Side-chain edits in a minibinder against SsrA-binding protein

The target is SsrA-binding protein from the Parcubacteria group.

Target sequence: MKEYATNPKANFDYEILETVEAGLVLKGYEVKSIKTGKVSIKGSYVKIINGIPELIGATISPYQPSNMPETYDPQQTRKLLMSKKQINVLVGLSHSQGLTLIPLKLYENHHRVKLLVGVAKGKKKHDKRRSIKKKDLARARQRGITED

Starting binder sequence: GVERMRQKLLKAVKILRAMDPDDLADGIQEMITYFFSSQDEDFNELIDEKFSEDDILELQGFAYIFKSGDDPRKVSIETRNAFLDFIENVLNR

In silico complex, binder last:
């Protein structure tokens, strides 16, 4: 499995409740751009509009600018490929619980480019502080600082 | 196994060829979605065995044709048949 882009801040900013793998609707030149590392999913998100899942805000930069359409937008919205069952579940969760869909990584599996999408709940400021505090306590214990 | 998956997909192509035009367009979209979203181990092994990187790029091109617009039923009958022929040809290599 080859990873082309990641979104490591997602786990810091969000609690990931579950994940879904999706395909992407891409032109051949976009696939080449991704495979050569000309891609970022940082700051991107997924929305489902009228039953159509879309990746918004990802950047796929030209692999070879002369081979790109004159009107190519590196940040254009791209449709995702998900089953109807997955779409219906995600629409229900998003609508009823206010969850957001966050891209976690873009990777290749069996020659196909896939997107791992997290079903995510934003962390409250208080919850982020508790996570940091637990981390600091674990570091103190690793240094041999212990409280009985 | 892999051979059972291959036969299932060949049967699906046969069924799709017999569908009414609107059902055919929807069925092709579902097959394309499956090709890019499935995590079935036998299917993934079949892809590795039968589909070259060039075949995957051609399949990606069909995904763009059928999924980039608002209505897959506007895709020509010729293009729909080309997709089915492409899949059948790859599976029968």
């Amino acid at each position: 499995m080859k990873e082309y882009a990641t979104n490591p801040k997602a786990n810091f900013d969000y609690e990931i409740l579950e994940t879904v793998e999706a395909g992407l609707v891409l032109k051949g030149y976009e696939v080449k751009s991704i495979k050569t590392g000309k891609v970022s999913i940082k700051g991107s998100y997924v929305k489902i509009i009228n039953g159509i899942p879309e990746l918004i805000g990802a950047t796929i930069s030209p692999y070879q600018p002369s081979n790109m359409p004159e009107t190519y937008d590196p940040q254009q919205t791209r449709k995702l490929l998900m089953s109807k069952k997955q779409i219906n579940v995600l629409v229900g969760l998003s609508h009823s619980q206010g969850l957001t869909l966050i891209p976690l990584k873009l990777y290749e599996n069996h020659h196909r480019v896939k997107l791992l999408v997290g079903v995510a709940k934003g962390k409250k400021k208080h919850d982020k502080r508790r996570s940091i505090k637990k981390k600091d306590l674990a570091r103190a214990r690793q240094r041999g600082i212990t409280e009985d | 196994g892999v051979e059972r998956m291959r036969q299932k997909l060949l049967k699906a192509v046969k069924i799709l060829r017999a569908m009414d035009p609107d059902d055919l367009a929807d069925g092709i979209q579902e097959m394309i979605t499956y090709f890019f979203s499935s995590q079935d181990e036998d299917f993934n092994e079949l892809i590795d065995e039968k589909f070259s990187e060039d075949d995957i790029l051609e399949l990606q091109g069909f995904a763009y044709i059928f999924k980039s617009g608002d209505d897959p039923r506007k895709v020509s009958i010729e293009t729909r048949n080309a997709f089915l022929d492409f899949i059948e040809n790859v599976l029968n290599r």

All structures and effects on binding described here are computed predictions, not measurements.

1. The starting binder serves as the first template and receives F36Q and Y64K. Its F36, in helix 2, rests against target L81 and R112, and its Y64, in helix 4, lies along target V25, L26 and K27. Predicted affinity is much lower, and the edits are dropped. The variant cannot be placed reliably on the target, so its contacts are unknown. Replacing two aromatic rings with polar side chains probably removes hydrophobic packing, though neither edit can be blamed individually.

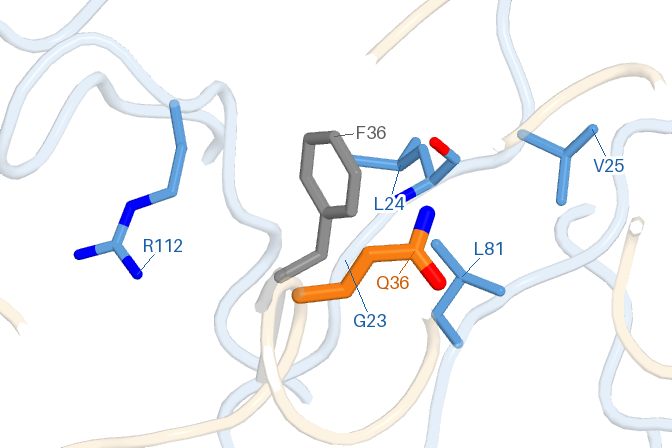
Binder edit F36Q, overlaid on the template's pose near target V25, L81 and R112, with the old side chain gray, the new one orange and target residues blue. Only one of the repeated predictions is pictured each time, with dashes for its possible hydrogen bonds; the description keeps to bonds found in a majority of the models.

2. D48E lengthens an acidic side chain in binder helix 3 that touches and hydrogen-bonds to target H110. Predicted affinity is essentially unchanged, and the template stands. E48 still touches the histidine but loses the hydrogen bond, while binder I47 meets target R112. The bond may be worth little, or the new packing may offset its loss.

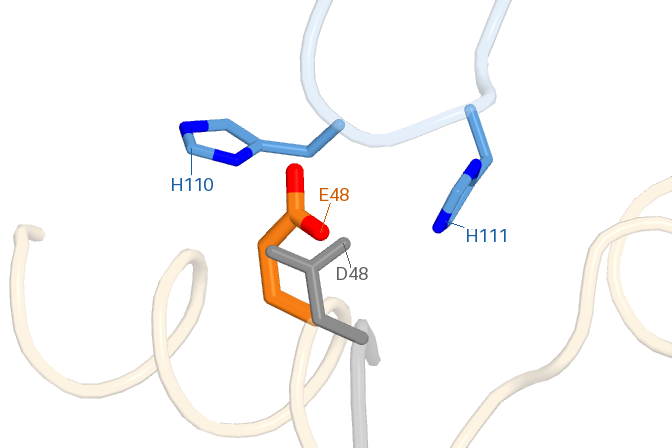
Binder edit D48E beside target H110 and H111.

3. K67F replaces a lysine in binder helix 4 that lies against target V25 and L81 and has a backbone hydrogen bond to target K79. Predicted affinity is higher, and this variant becomes the template. F67 keeps those contacts, although binder S68 loses its backbone bond to target K79. A phenyl ring probably suits the valine and leucine better than a flexible, charge-tipped chain does.

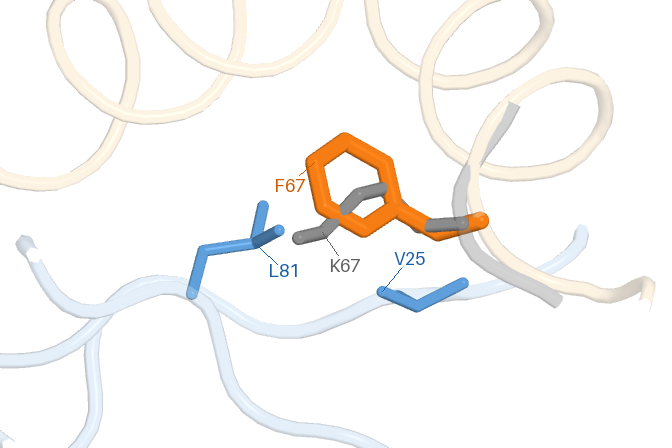
Binder edit K67F with target V25 and L81.

4. G69Q adds a side chain to a binder loop glycine that forms a backbone hydrogen bond with target K79. The variant matches the template in predicted affinity and is not kept. Q69 only grazes that lysine, suggesting that the backbone bond contributes little.

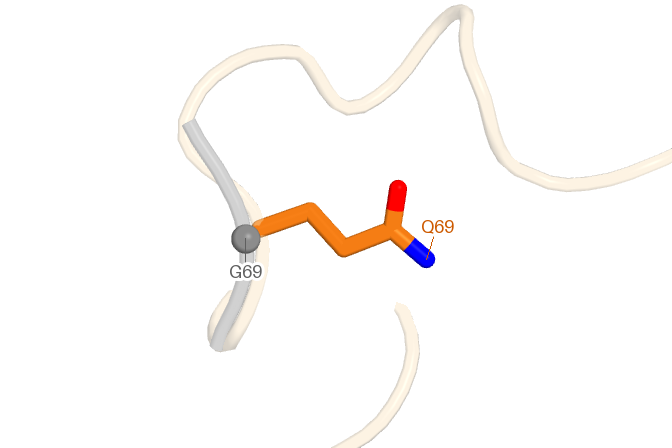
Binder edit G69Q, with no target residue near enough to be drawn.

5. In binder helix 2, E30D shortens a glutamate that has only marginal contact with target K84. Predicted affinity stays about level, so E30 remains. D30 forms a salt bridge with the lysine, but such a pair may gain little over leaving both charges solvated.

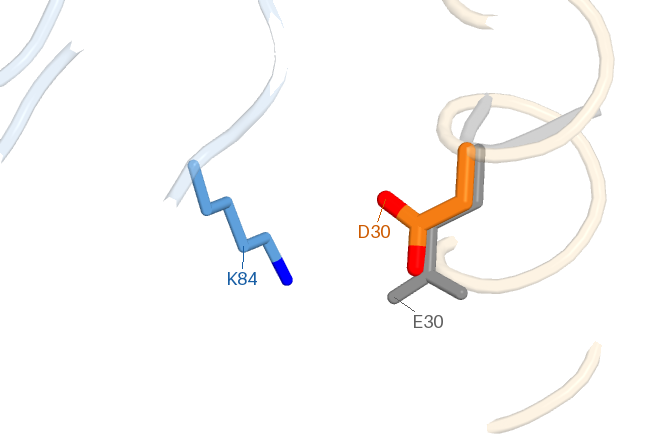
Binder edit E30D beside target K84.

6. T33W and N44W introduce two tryptophans. Binder T33, in helix 2, contacts target L81 and M82, while binder N44, in helix 3, touches target H110 and hydrogen-bonds to target R112. The pair gives much lower predicted affinity and is discarded. W33 extends its contacts to target S83 and K84, and W44 keeps the histidine contact but loses the bond to the arginine. Binder F36 takes over the backbone bond to target K114 from binder S38. Excess bulk at either site may distort the fit.

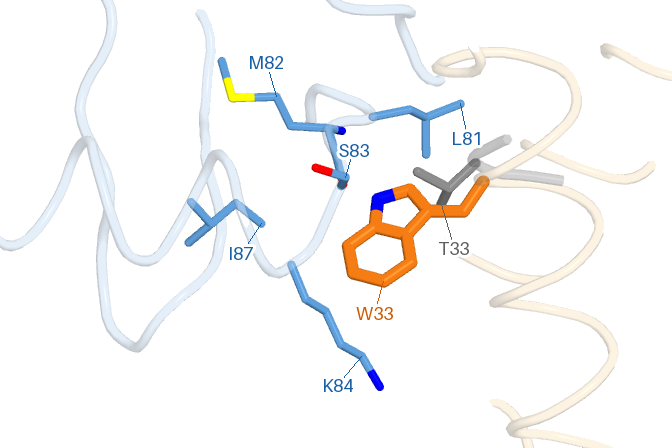
Binder edit T33W with target L81, M82, S83 and K84.

7. E53K and L57M both fall in binder helix 4, where E53 rests on target H111 and L57 on target V31. Little changes in predicted affinity, and neither edit is carried forward. K53 still meets the histidine, M57 touches target G28 as well as V31, and binder Y64 loses contact with target L26. Unless the edits offset each other, position 53 appears to accept either charge and position 57 another nonpolar chain.

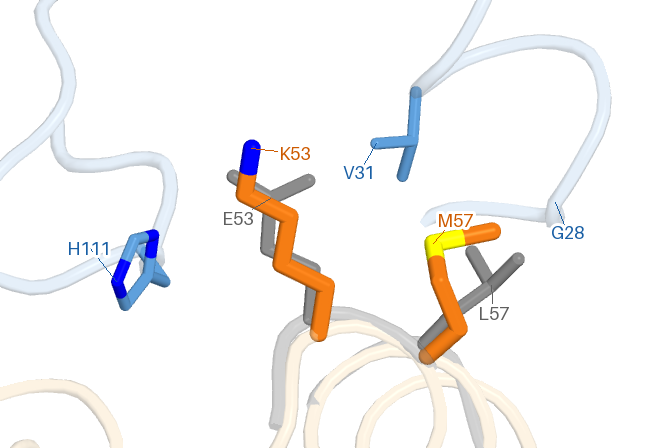
Binder edits L57M and E53K with target G28, V31 and H111.

8. E30K and F36I alter binder helix 2, where E30 skims target K84 and F36 sits against target L81 and R112. Predicted affinity is comparable to that of the template, which is retained. K30 brings a like charge near target K84, and I36 contacts target G23 and L81. Binder S37, S38 and Q39 gain hydrogen bonds to target K114, R112 and E21, respectively. Isoleucine seems to preserve enough nonpolar packing, and any repulsion is apparently small or compensated.

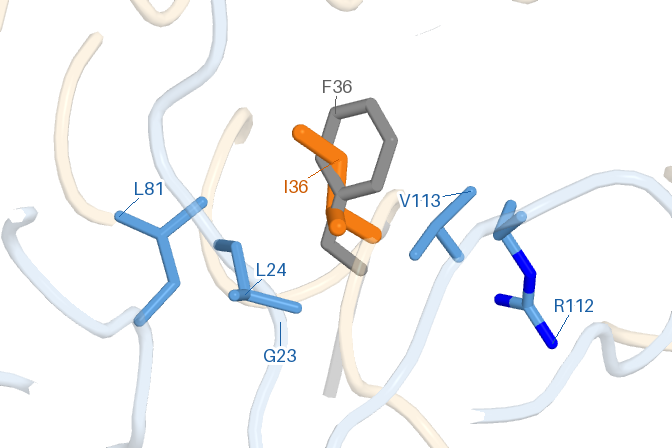
Binder edit F36I near target G23, L81 and R112.

9. A18G changes a residue of binder helix 1 with no persistent target contact, and S37A changes one in helix 2 that brushes target E21, L81, S83 and K114. There is no clear shift in predicted affinity, and both edits are set aside. G18 also lacks a lasting contact, and A37 only brushes target G23, L81 and K114. Neither side chain appears to contribute much in this template.

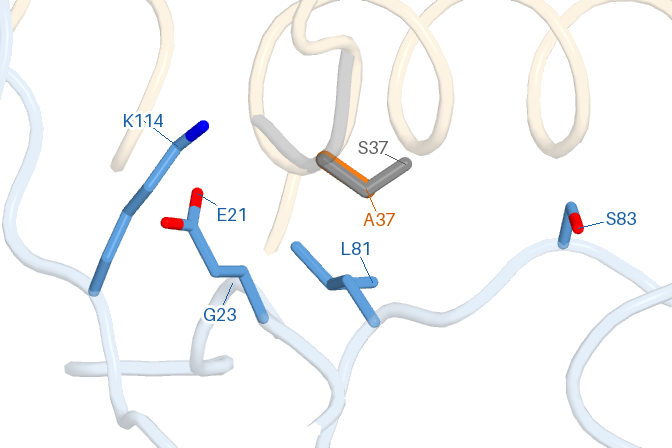
Binder edit S37A among target E21, G23, L81, S83 and K114.

10. L57K puts lysine in place of the binder helix 4 leucine that contacts target V31. Predicted affinity is far lower, and the leucine stays. K57 makes no stable target contact, binder Q60 loses its packing against target L26, and binder Y64 parts from target V25 and L26. A new salt bridge between binder E30 and target K84 does not compensate. Since the similarly sized methionine is tolerated in variant 7, the likely cause is a charge facing a nonpolar patch.

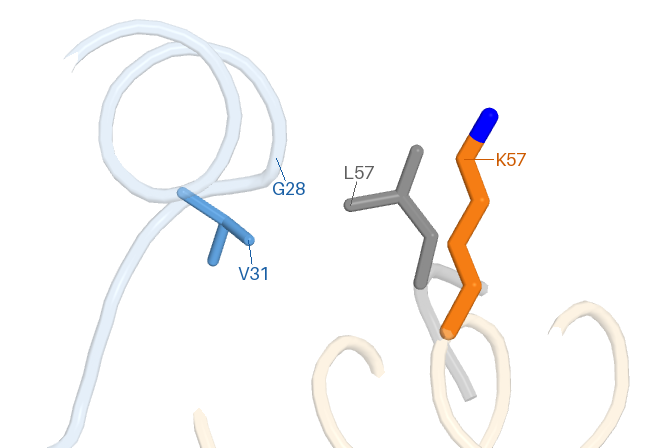
Binder edit L57K near target G28 and V31.

11. F36L and N44L place leucines where binder F36 contacts target L81 and R112, and where binder N44 touches target H110 and hydrogen-bonds to target R112. Predicted affinity holds roughly steady, and the template is unchanged. L36 keeps both partners, while L44 keeps only the histidine. Binder S37 and S38 form new backbone bonds to target K114 and R112, respectively. The asparagine's hydrogen bond thus seems dispensable, which points toward bulk as the difficulty in variant 6.

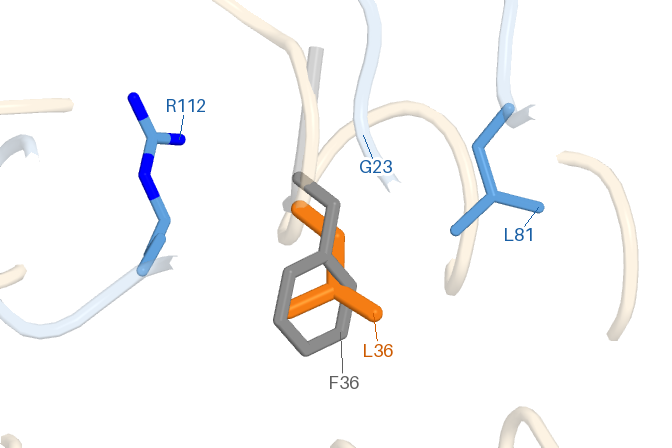
Binder edit F36L with target G23, L81 and R112.

12. Q39S shortens a binder loop residue that leans on target E21, and N44D places a charge at the helix 3 position that contacts target H110 and R112. Together they give higher predicted affinity, and the variant becomes the template. S39 hydrogen-bonds to the glutamate, and D44 forms a salt bridge with the arginine while still touching the histidine. Binder S37 gains contact with target A22, whereas binder I56 and Y64 lose target R112 and L26, respectively. Matching the arginine's charge without adding bulk is a plausible source of the gain, but neither edit is tested alone.

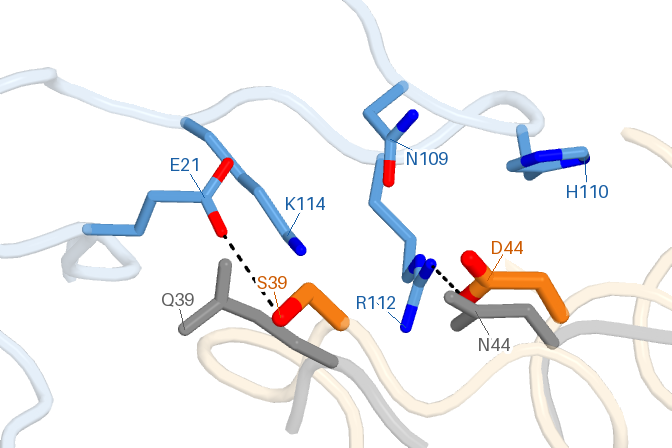
Binder edits N44D and Q39S with target E21, H110 and R112.

13. F36W enlarges the ring in binder helix 2 that lies against target L81 and R112. Predicted affinity is about the same, so F36 is retained. W36 keeps both contacts, reaches target G23 and hydrogen-bonds to the backbone of target V113. However, binder F35 and S37 lose packing, and binder S38 loses its backbone bond to target K114, so gains and losses may cancel.

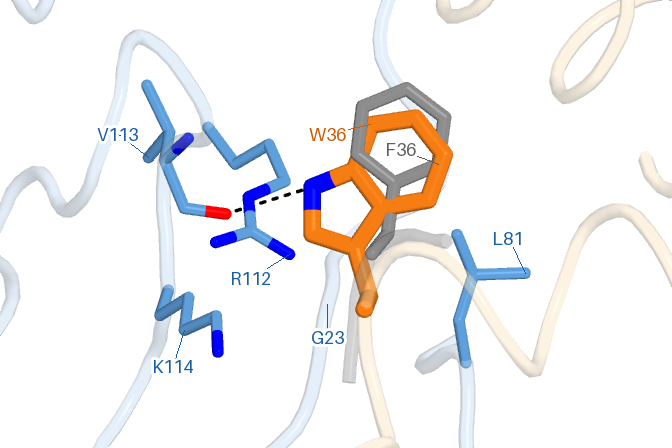
Binder edit F36W with target G23, L81, R112 and V113.

14. F35Y and S38N are made together. Binder F35, in helix 2, meets target R112 through packing and a backbone hydrogen bond, and binder S38, in the following loop, has a backbone bond to target K114. The pair leaves predicted affinity much as it was and is not adopted. Both bonds persist. Y35 no longer packs against the arginine, but binder F43 and I56 now do, and N38 adds a backbone bond to it. These positions may be tolerant because backbone bonds depend little on the side chain.

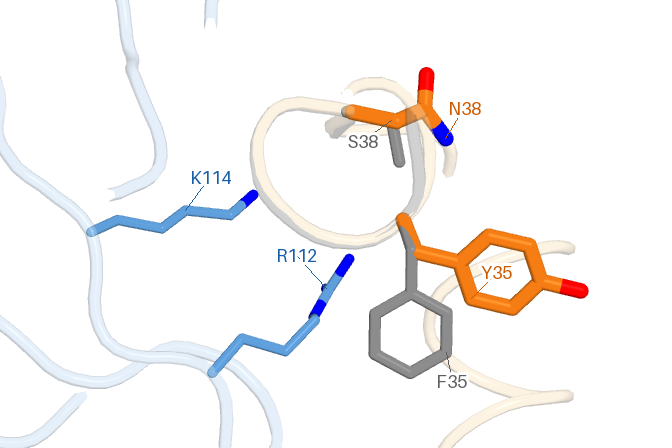
Binder edits S38N and F35Y beside target R112 and K114.

15. F43Q and D44W change neighbors in binder helix 3. F43 lightly touches target R112, while D44 forms the salt bridge with it and contacts target H110. Predicted affinity is lower, and the template stands. Q43 hydrogen-bonds to the arginine, but W44 retains only the histidine contact, and binder F35 and S37 lose packing. The missing salt bridge and added bulk are likely causes, in keeping with variants 6 and 12, although F43Q may contribute.

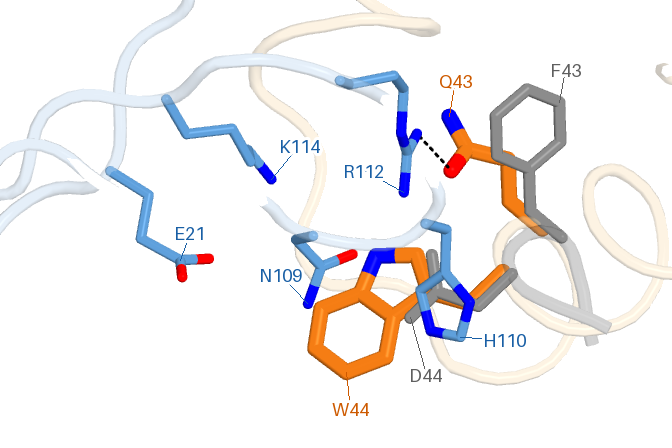
Binder edits D44W and F43Q near target N109, H110 and R112.

16. F35W is paired with E53F. Binder F35 has packing and a backbone bond with target R112, while binder E53 touches and hydrogen-bonds to target H111, close to the like charge of target E108. This variant has lower predicted affinity and is dropped. W35 keeps only the backbone bond, and F53 leaves the histidine for target K35. Losing the histidine contact, which the tolerated lysine of variant 7 preserves, may explain the decline, but the two edits are not separated.

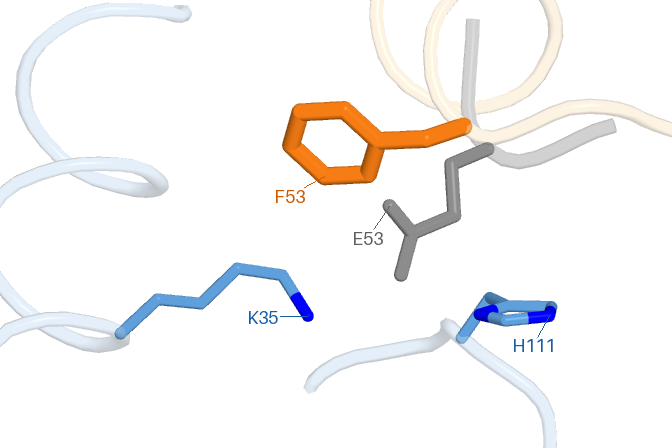
Binder edit E53F with target K35 and H111.

17. L57F introduces a ring where binder helix 4 meets target V31. Predicted affinity is effectively unchanged, and the template keeps its leucine. F57 covers target G28, V31 and K32, and binder I56 and Y64 regain target R112 and L26, respectively. Taken with methionine and lysine, this suggests that nonpolar character matters more here than size.

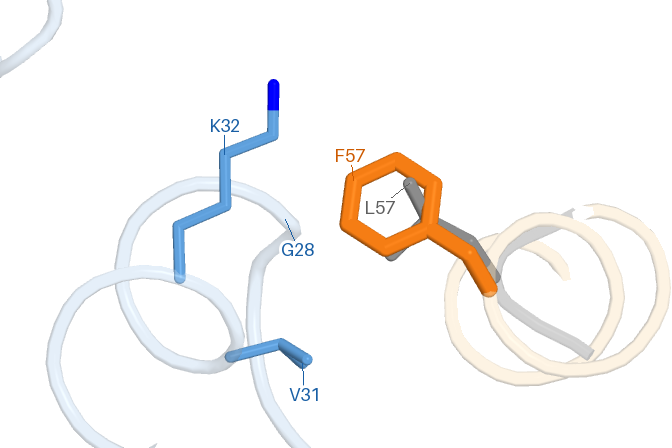
Binder edit L57F with target G28, V31 and K32.

The best design overall is variant 12, which carries Q39S, N44D and K67F. Its predicted affinity is much higher than that of the starting binder, and its interface is modelled with confidence.

Final binder sequence: GVERMRQKLLKAVKILRAMDPDDLADGIQEMITYFFSSSDEDFDELIDEKFSEDDILELQGFAYIFFSGDDPRKVSIETRNAFLDFIENVLNR

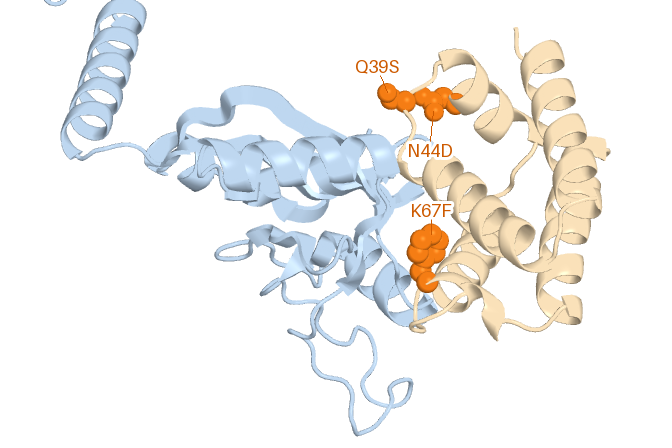
The final complex, with the target pale blue, the binder pale orange and the side chains changed by Q39S, N44D and K67F as orange spheres.

The predictions favor a binder that covers the target's nonpolar residues with nonpolar side chains. Phenylalanine at binder position 67, against target V25 and L81, is the only gain traced to a single edit. Binder position 36, also on target L81, accepts phenylalanine or tryptophan and, in paired edits, leucine or isoleucine. Binder position 57, on target V31, accepts leucine, methionine or phenylalanine. Binder Q60 and Y64 lie along target residues 24 to 27, although Q60 is never varied and Y64 is changed only together with F36.

On the polar side, the predictions favor aspartate at binder position 44, facing target R112 and H110, combined with serine at position 39, facing target E21. Binder positions 35 and 38 supply backbone hydrogen bonds to target R112 and K114, and binder D48 and E53 engage target H110 and H111.

The predictions argue against lysine at binder position 57 and against making positions 36 and 64 polar together. They also disfavor the variants with tryptophan at 33, 35 or 44 or phenylalanine at 53, although that evidence comes only from paired edits. An extra contact or salt bridge does not by itself ensure higher predicted affinity.